# Tuning a nanobody against an OmpR/PhoB-type domain

The starting design is a nanobody modelled with its three binding loops (CDRs) and part of its framework against an OmpR/PhoB-type domain-containing protein from Enterobacteriaceae.

Target: MEYQLHGFMIGREIFLDINEARIFRLPVNKMDSVISFCGVFFNRTMLHLFVYLLVNARSQYVSKDELLINVWEKNELCASTQRLSKVVKNLNNKLSLLGLPKNSIVCVKGSGYILALDDIQPLYSVVDNVDYQYRYR

Starting design: ELQLVESGGGLVQAGGSLTVSCAASGFTLSNDYMHWSRQAPGKERELVATIFSSGSPGYADTVKGRFTISRDNAKNTLYLQMNSLKPEDTAMYYCARLPGPRNYRVYWGQGTQVTVSG

The binder's Tyr33 and Phe52 meet the target around Phe15 and Asp17. CDR3 covers target Phe24, Leu26, Pro27 and Phe37, while the framework reaches target Arg12, Leu123 and Tyr124. Numbering runs sequentially along each chain, without an antibody scheme. All structures and binding effects here are computed, not measured.

## CDR2 and the target's strands

Q: Binder Pro57 and Gly58 only graze target Tyr124 and Ser125. Is changing proline 57 to isoleucine and glycine 58 to alanine expected to increase affinity?

A: No; a large decrease is expected, and the starting design remains the current lead. The variant has no reliable placement on the target. Proline and glycine both influence backbone shape, which may matter more than their light contacts.

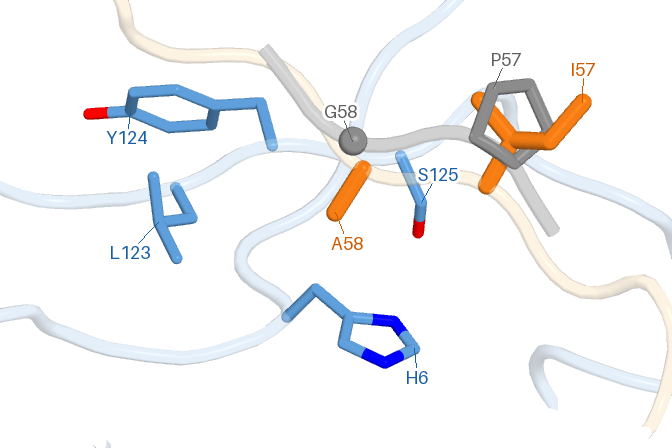
Glycine 58 to alanine and proline 57 to isoleucine, with old side chains gray, new ones orange, and target His6, Leu123, Tyr124 and Ser125 blue. Only one of the repeated predictions is pictured each time, with dashes for its possible hydrogen bonds; the text goes by what most predictions agree on, which may be fewer bonds.

Q: Next to Gly58, binder Tyr59 hydrogen-bonds to target Tyr124, backbone to backbone. Will the target be bound less tightly after changing glycine 58 to histidine and tyrosine 59 to leucine?

A: Yes, far less tightly, by prediction. The binding arrangement becomes uncertain. Leucine can make the same backbone bond, so crowding by histidine is a plausible but unproven cause.

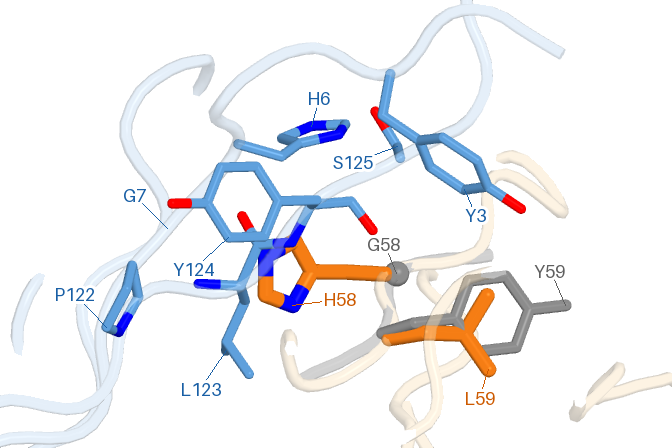
Glycine 58 to histidine and tyrosine 59 to leucine, laid onto the earlier design's pose near target Tyr3, Leu123 and Tyr124.

Q: Binder Phe52 lies against target His6, Gly7, Phe15, Asp17 and Leu123, and binder Leu98 against target Phe15 and Leu26. Is a variant with phenylalanine 52 to leucine, tyrosine 59 to asparagine and leucine 98 to histidine worth synthesizing for tighter binding?

A: No, it is predicted to bind much worse. No dependable complex emerges. Lost nonpolar surface could be responsible, but this round cannot separate the replacements.

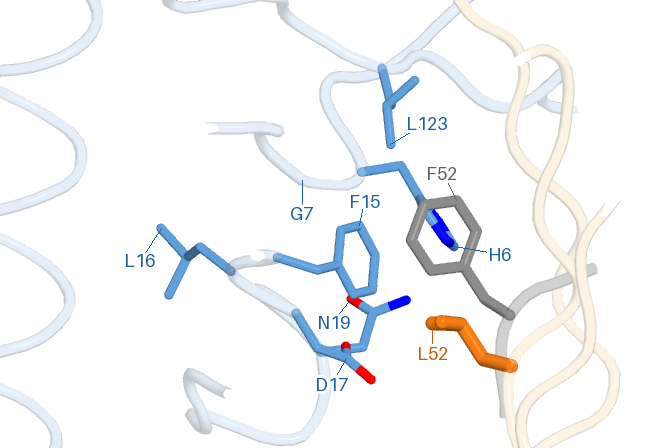
Phenylalanine 52 to leucine, near target His6, Phe15, Asp17 and Leu123.

## The edges of CDR3 and CDR2

Q: Binder Val106 rests on target Pro27, beside the patch that binder Leu98 covers. If we changed proline 57 to isoleucine, leucine 98 to phenylalanine and valine 106 to isoleucine, should we expect improvement?

A: No, expect a steep decline. The binder loses its defined position. Each replacement adds bulk, possibly more than these sites accept.

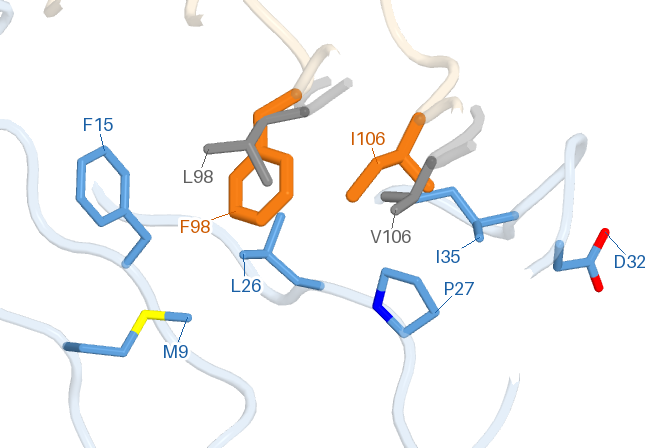
Valine 106 to isoleucine and leucine 98 to phenylalanine, near target Phe15, Leu26 and Pro27.

Q: Is glycine 58 to alanine alone, where the binder brushes target Tyr124 and Ser125, expected to increase affinity?

A: No; a large decrease is expected. An added methyl group is enough to unsettle the modelled complex. The position may lack room for a side chain, or need backbone angles that favor glycine.

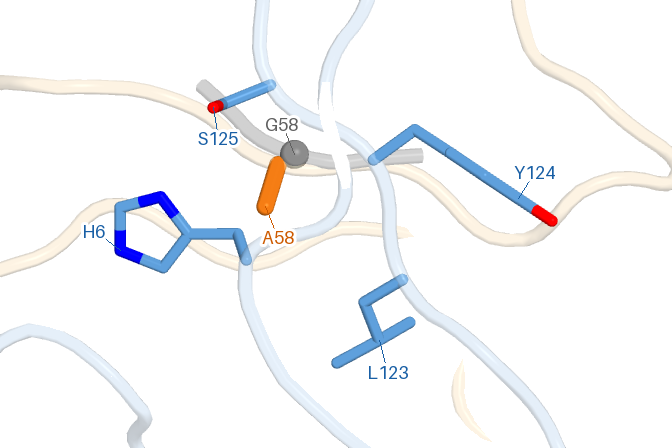
Glycine 58 to alanine, near target Leu123, Tyr124 and Ser125.

Q: Will the target be bound less tightly after changing proline 57 to isoleucine, near target Ser125, and valine 106 to isoleucine, on target Pro27?

A: Yes, much less tightly in the prediction. Placement is unreliable even with the binder's Gly58 and Leu98 intact. Every variant carrying Ile57 has fared badly, but none isolates it.

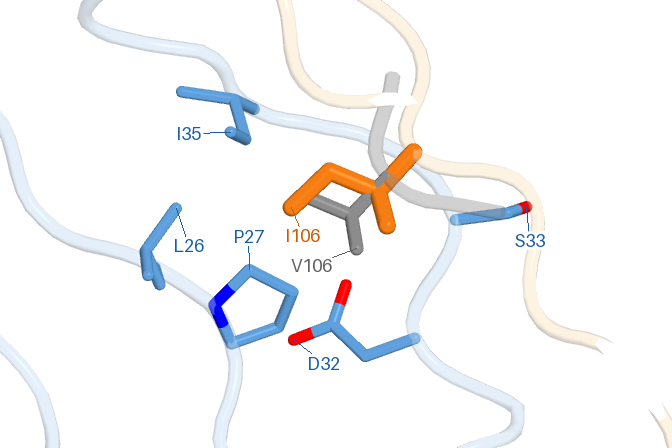
Valine 106 to isoleucine, near target Leu26, Pro27 and Ile35.

Q: Binder Phe52 spans target His6, Phe15 and Leu123. Is phenylalanine 52 to leucine worth synthesizing by itself?

A: No, computed binding is far worse. No clear binding mode remains. Leucine is nonpolar but smaller, so the current lead appears to depend on the ring's reach.

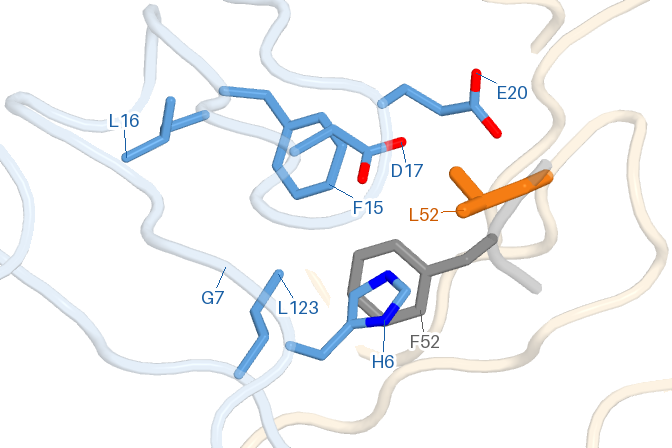
Phenylalanine 52 to leucine, near target His6, Gly7, Phe15 and Leu123.

Q: Binder Arg105 makes only glancing contact with target Ile35. If we changed arginine 105 to lysine, should we expect the binder to improve?

A: No, expect a sharp decline. The charge is preserved, yet the complex becomes uncertain. The old contact does not explain this.

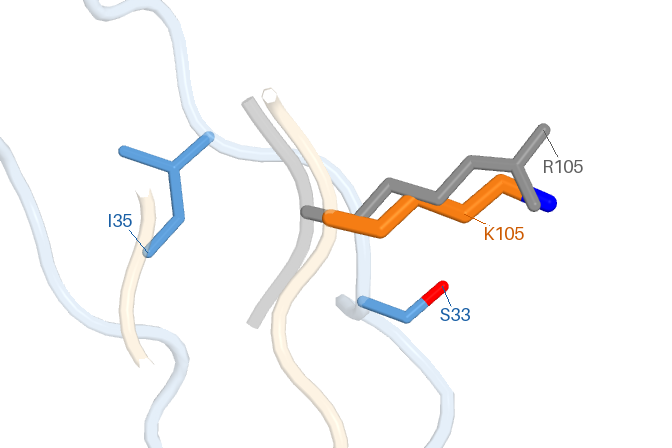
Arginine 105 to lysine, near target Ser33 and Ile35.

## Around target Phe15 and Asp17

Q: Binder Phe52, Tyr59 and Val106 meet the target at the Phe15 patch, Tyr124 and Pro27, respectively. Is changing phenylalanine 52 to glutamine, tyrosine 59 to tryptophan and valine 106 to leucine expected to increase affinity?

A: No; a large decrease is expected. The new contacts cannot be trusted. Polar glutamine may cover the patch poorly, though either other replacement could contribute.

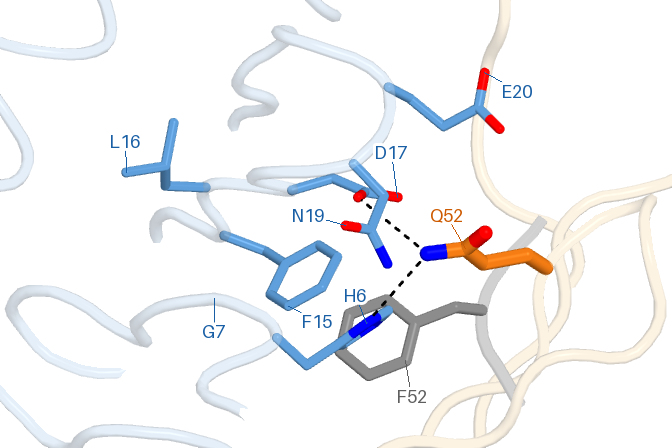
Phenylalanine 52 to glutamine, near target His6, Phe15 and Asp17.

Q: Binder Tyr33 presses against target Phe15 and Phe24 and hydrogen-bonds to target Asp17. Will the target be bound less tightly after tyrosine 33 to isoleucine?

A: Yes, predicted binding is far weaker. The variant finds no settled position. Tyrosine probably suits this mixed surface by offering a ring to the phenylalanines and a hydroxyl to the carboxylate. Isoleucine offers neither.

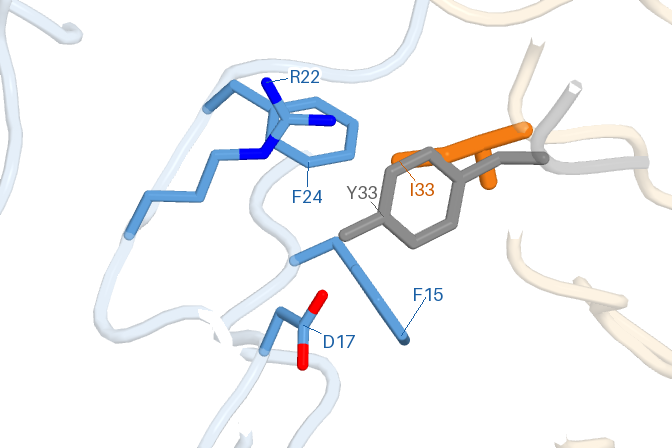
Tyrosine 33 to isoleucine, near target Phe15, Asp17 and Phe24.

Q: Binder Asn31, also in CDR1, has no lasting contact with the target. Is asparagine 31 to serine worth synthesizing?

A: Probably not; modelled binding looks unchanged, and the replacement is not kept. Serine also stays clear of the target, which likely explains the indifference.

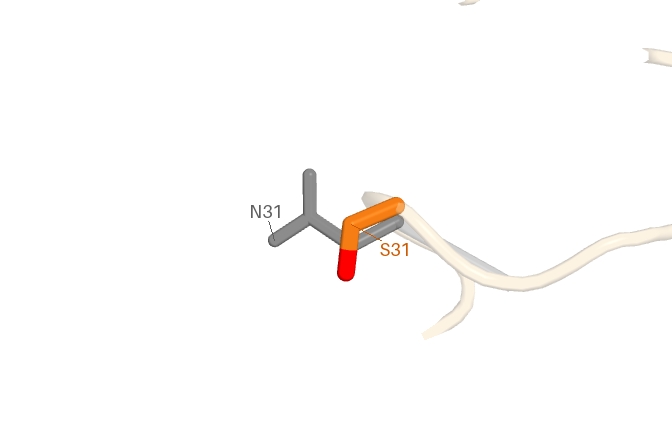
Asparagine 31 to serine, with no target residue close enough to draw.

Q: Return to the binder ring covering target His6, Phe15 and Leu123. If we changed phenylalanine 52 to valine, should we expect improvement?

A: No, expect a large decline. The complex is again poorly defined. Valine is even shorter than leucine, and presumably nothing in the current lead makes up for the lost packing.

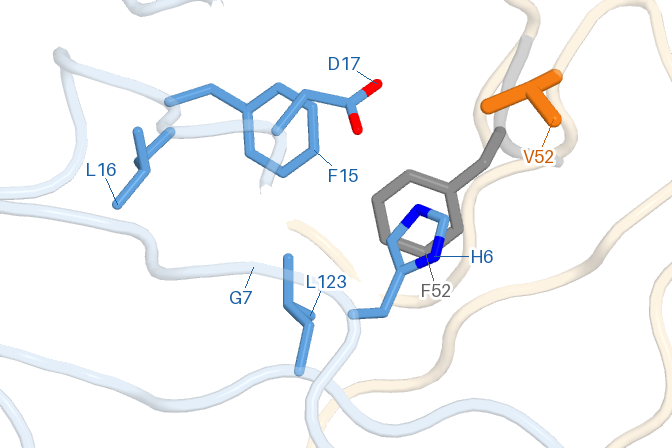
Phenylalanine 52 to valine, near target His6, Phe15 and Leu123.

Q: Binder Tyr33 bonds to target Asp17, Pro101 leans on target Arg22, and Arg105 skims target Ile35. Is changing tyrosine 33 to methionine, proline 101 to glutamate and arginine 105 to serine expected to increase affinity?

A: No; a steep drop is expected. No trustworthy arrangement appears. Positions 33 and 105 are each sensitive alone, so the round says little about glutamate.

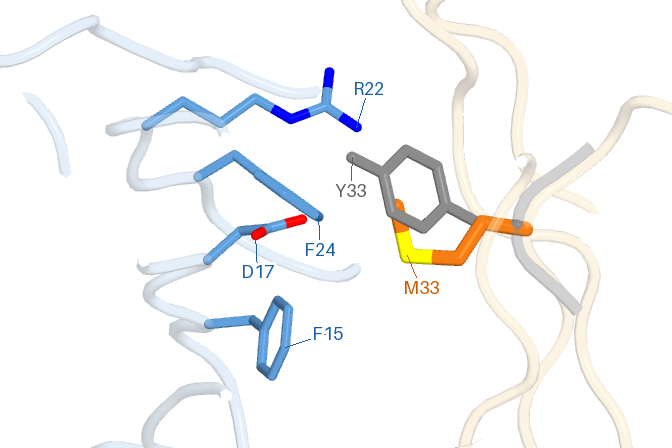
Tyrosine 33 to methionine, near target Phe15, Asp17 and Phe24.

Q: Binder Ser53 hydrogen-bonds to target Asp17, and binder Gly100 just reaches target Arg22. Will the target be bound less tightly after serine 53 to alanine and glycine 100 to arginine?

A: No, more tightly, by prediction, and this variant becomes the current lead. Ala53 bonds to target Asp17 through its backbone and nestles against target Glu20, so the hydroxyl seems dispensable. Arg100 has no persistent partner. Binder Leu98 loses target Phe15, and binder Pro99 loses target Phe24, suggesting that CDR3 shifts. Neither replacement can be credited alone.

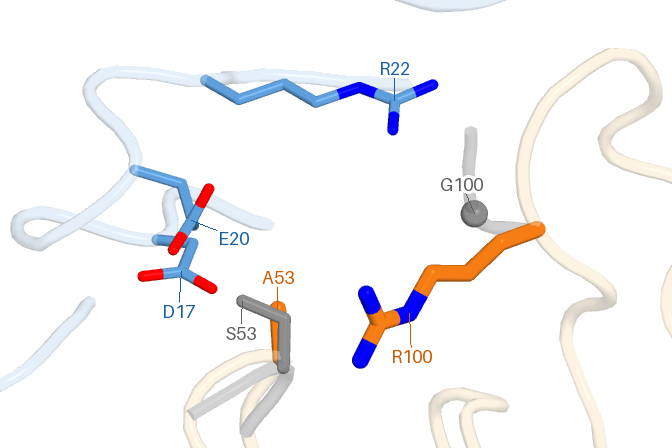
Serine 53 to alanine and glycine 100 to arginine, near target Asp17, Glu20 and Arg22.

## Across target Leu26, Tyr124 and His6

Q: In the current lead, His35 sits against target Phe15 and Leu26, Ser56 grazes target His6, and Tyr59 pairs with target Tyr124. Is a variant with histidine 35 to valine, serine 56 to threonine and tyrosine 59 to valine worth synthesizing?

A: Probably not; predicted binding is about the same, so the current lead stays. Thr56 settles against target His6 and Val59 keeps the backbone bond, but Val35 disengages and binder Leu47 loses target Leu123. Gains and losses may cancel.

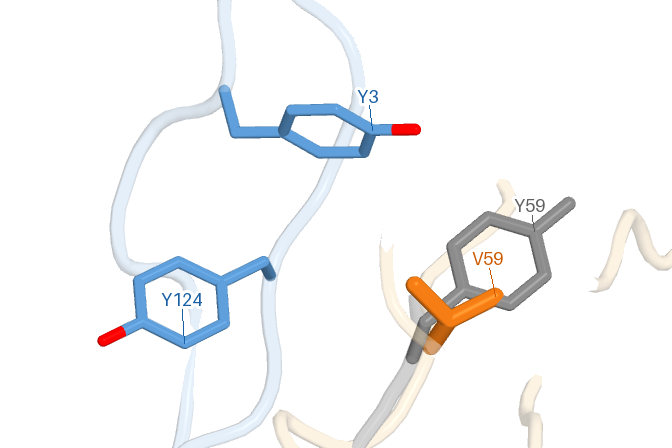
Tyrosine 59 to valine, near target Tyr3 and Tyr124.

Q: Binder Leu98 now rests on target Phe24 and Leu26. If we changed leucine 98 to alanine, should we expect improvement?

A: Yes, improvement is expected, and the replacement joins the current lead. Ala98 only brushes target Leu26, so its direct contacts do not explain the gain. A smaller side chain may let neighboring residues fit more comfortably.

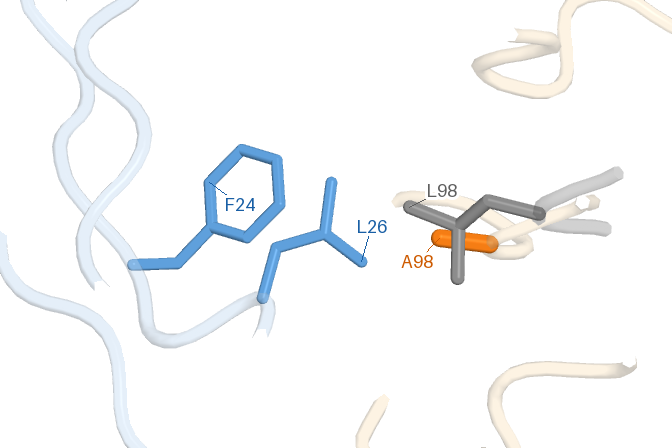
Leucine 98 to alanine, near target Phe24 and Leu26.

Q: Binder Pro57 still skims target Tyr124 through Val126, and binder Tyr59 holds its backbone bond. Is changing proline 57 to aspartate and tyrosine 59 to lysine expected to increase affinity?

A: No; a large decrease is expected, and neither is kept. Asp57 stays in light contact and Lys59 preserves the bond, so contacts explain little. Losing proline's rigidity or placing charges beside target Tyr124 might be costly.

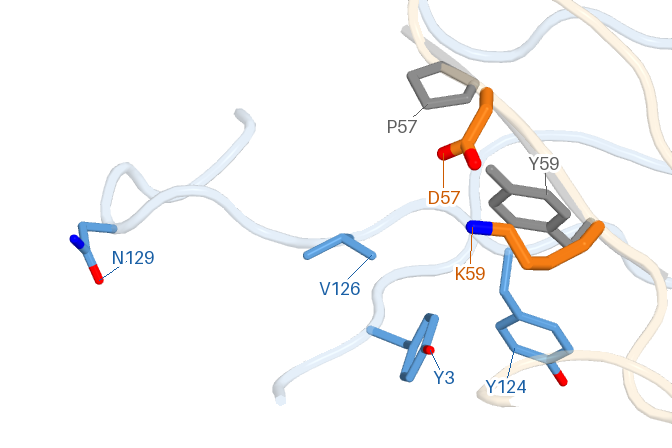
Tyrosine 59 to lysine and proline 57 to aspartate, near target Tyr3, Tyr124 and Val126.

Q: Binder Phe52 still covers the target's Phe15 patch, Ser56 grazes target His6 and Ser125, and Pro101 leans on target Arg22. Will the target be bound less tightly after phenylalanine 52 to leucine, serine 56 to valine and proline 101 to aspartate?

A: No, tighter binding is predicted, and all three enter the current lead. Leu52 lies against target His6 and Asp17, Val56 skims target His6 and Asn19, and Asp101 brushes target Phe37. Binder Ala53 loses its contacts, and binder Arg100 nears the like-charged target Arg22.

Meanwhile, binder Thr50 gains a hydrogen bond to target His6 and contact with target Leu123. It may take over part of the ring's job, which could explain why leucine is accepted here but not in the starting design. The replacements' separate contributions are unknown.

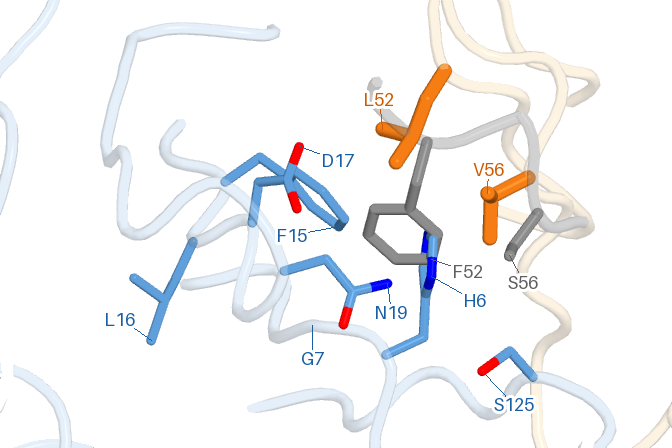
Phenylalanine 52 to leucine and serine 56 to valine, near target His6, Asp17 and Asn19.

## The whole interface

This variant is the best overall, with a confidently modelled interface and far better predicted binding than the start. It carries Leu52, Ala53, Val56, Ala98, Arg100 and Asp101.

Final design: ELQLVESGGGLVQAGGSLTVSCAASGFTLSNDYMHWSRQAPGKERELVATILASGVPGYADTVKGRFTISRDNAKNTLYLQMNSLKPEDTAMYYCARAPRDRNYRVYWGQGTQVTVSG

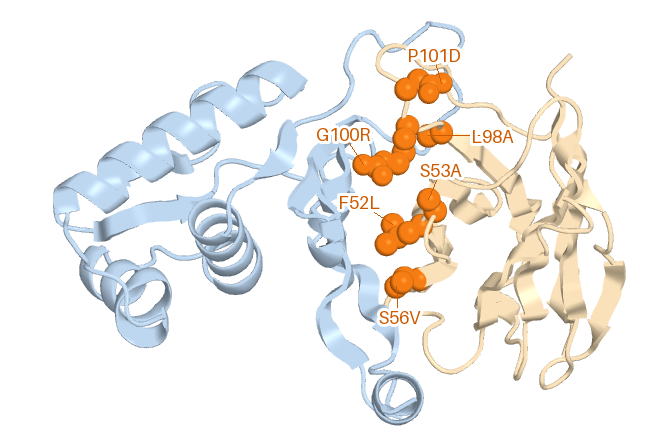
The final complex, with the target pale blue, the binder pale orange and side chains that differ from the start as orange spheres.

At the center, the predictions favor a ring with a hydroxyl at binder position 33, covering target Phe15, Phe24 and Leu26 while bonding to target Asp17 and Glu20. They favor nonpolar packing at 52: phenylalanine in the starting setting, with leucine accepted alongside the later replacements. Small residues suit other sites, with glycine preferred at 58 and, once Ala53 and Arg100 are present, alanine at 98.

Around that center, the final model has salt bridges from binder Glu44 to target Arg12 and from binder Arg100 to target Glu20. Backbone bonds join binder Tyr59, Arg102 and Tyr104 to target Tyr124, Phe37 and Ile35, respectively. Nonpolar support comes from binder Leu47 on target Met9 and Leu123, and from binder Val106 and Trp108 on target Pro27. Arginine is favored over lysine at 105, where it ends up bonding to the backbone of target Asp32.

The predictions argue against removing the binder's Tyr33, adding a side chain at 58, or shrinking 52 without support nearby. They also caution against replacing Pro57, although that evidence comes only from combined replacements.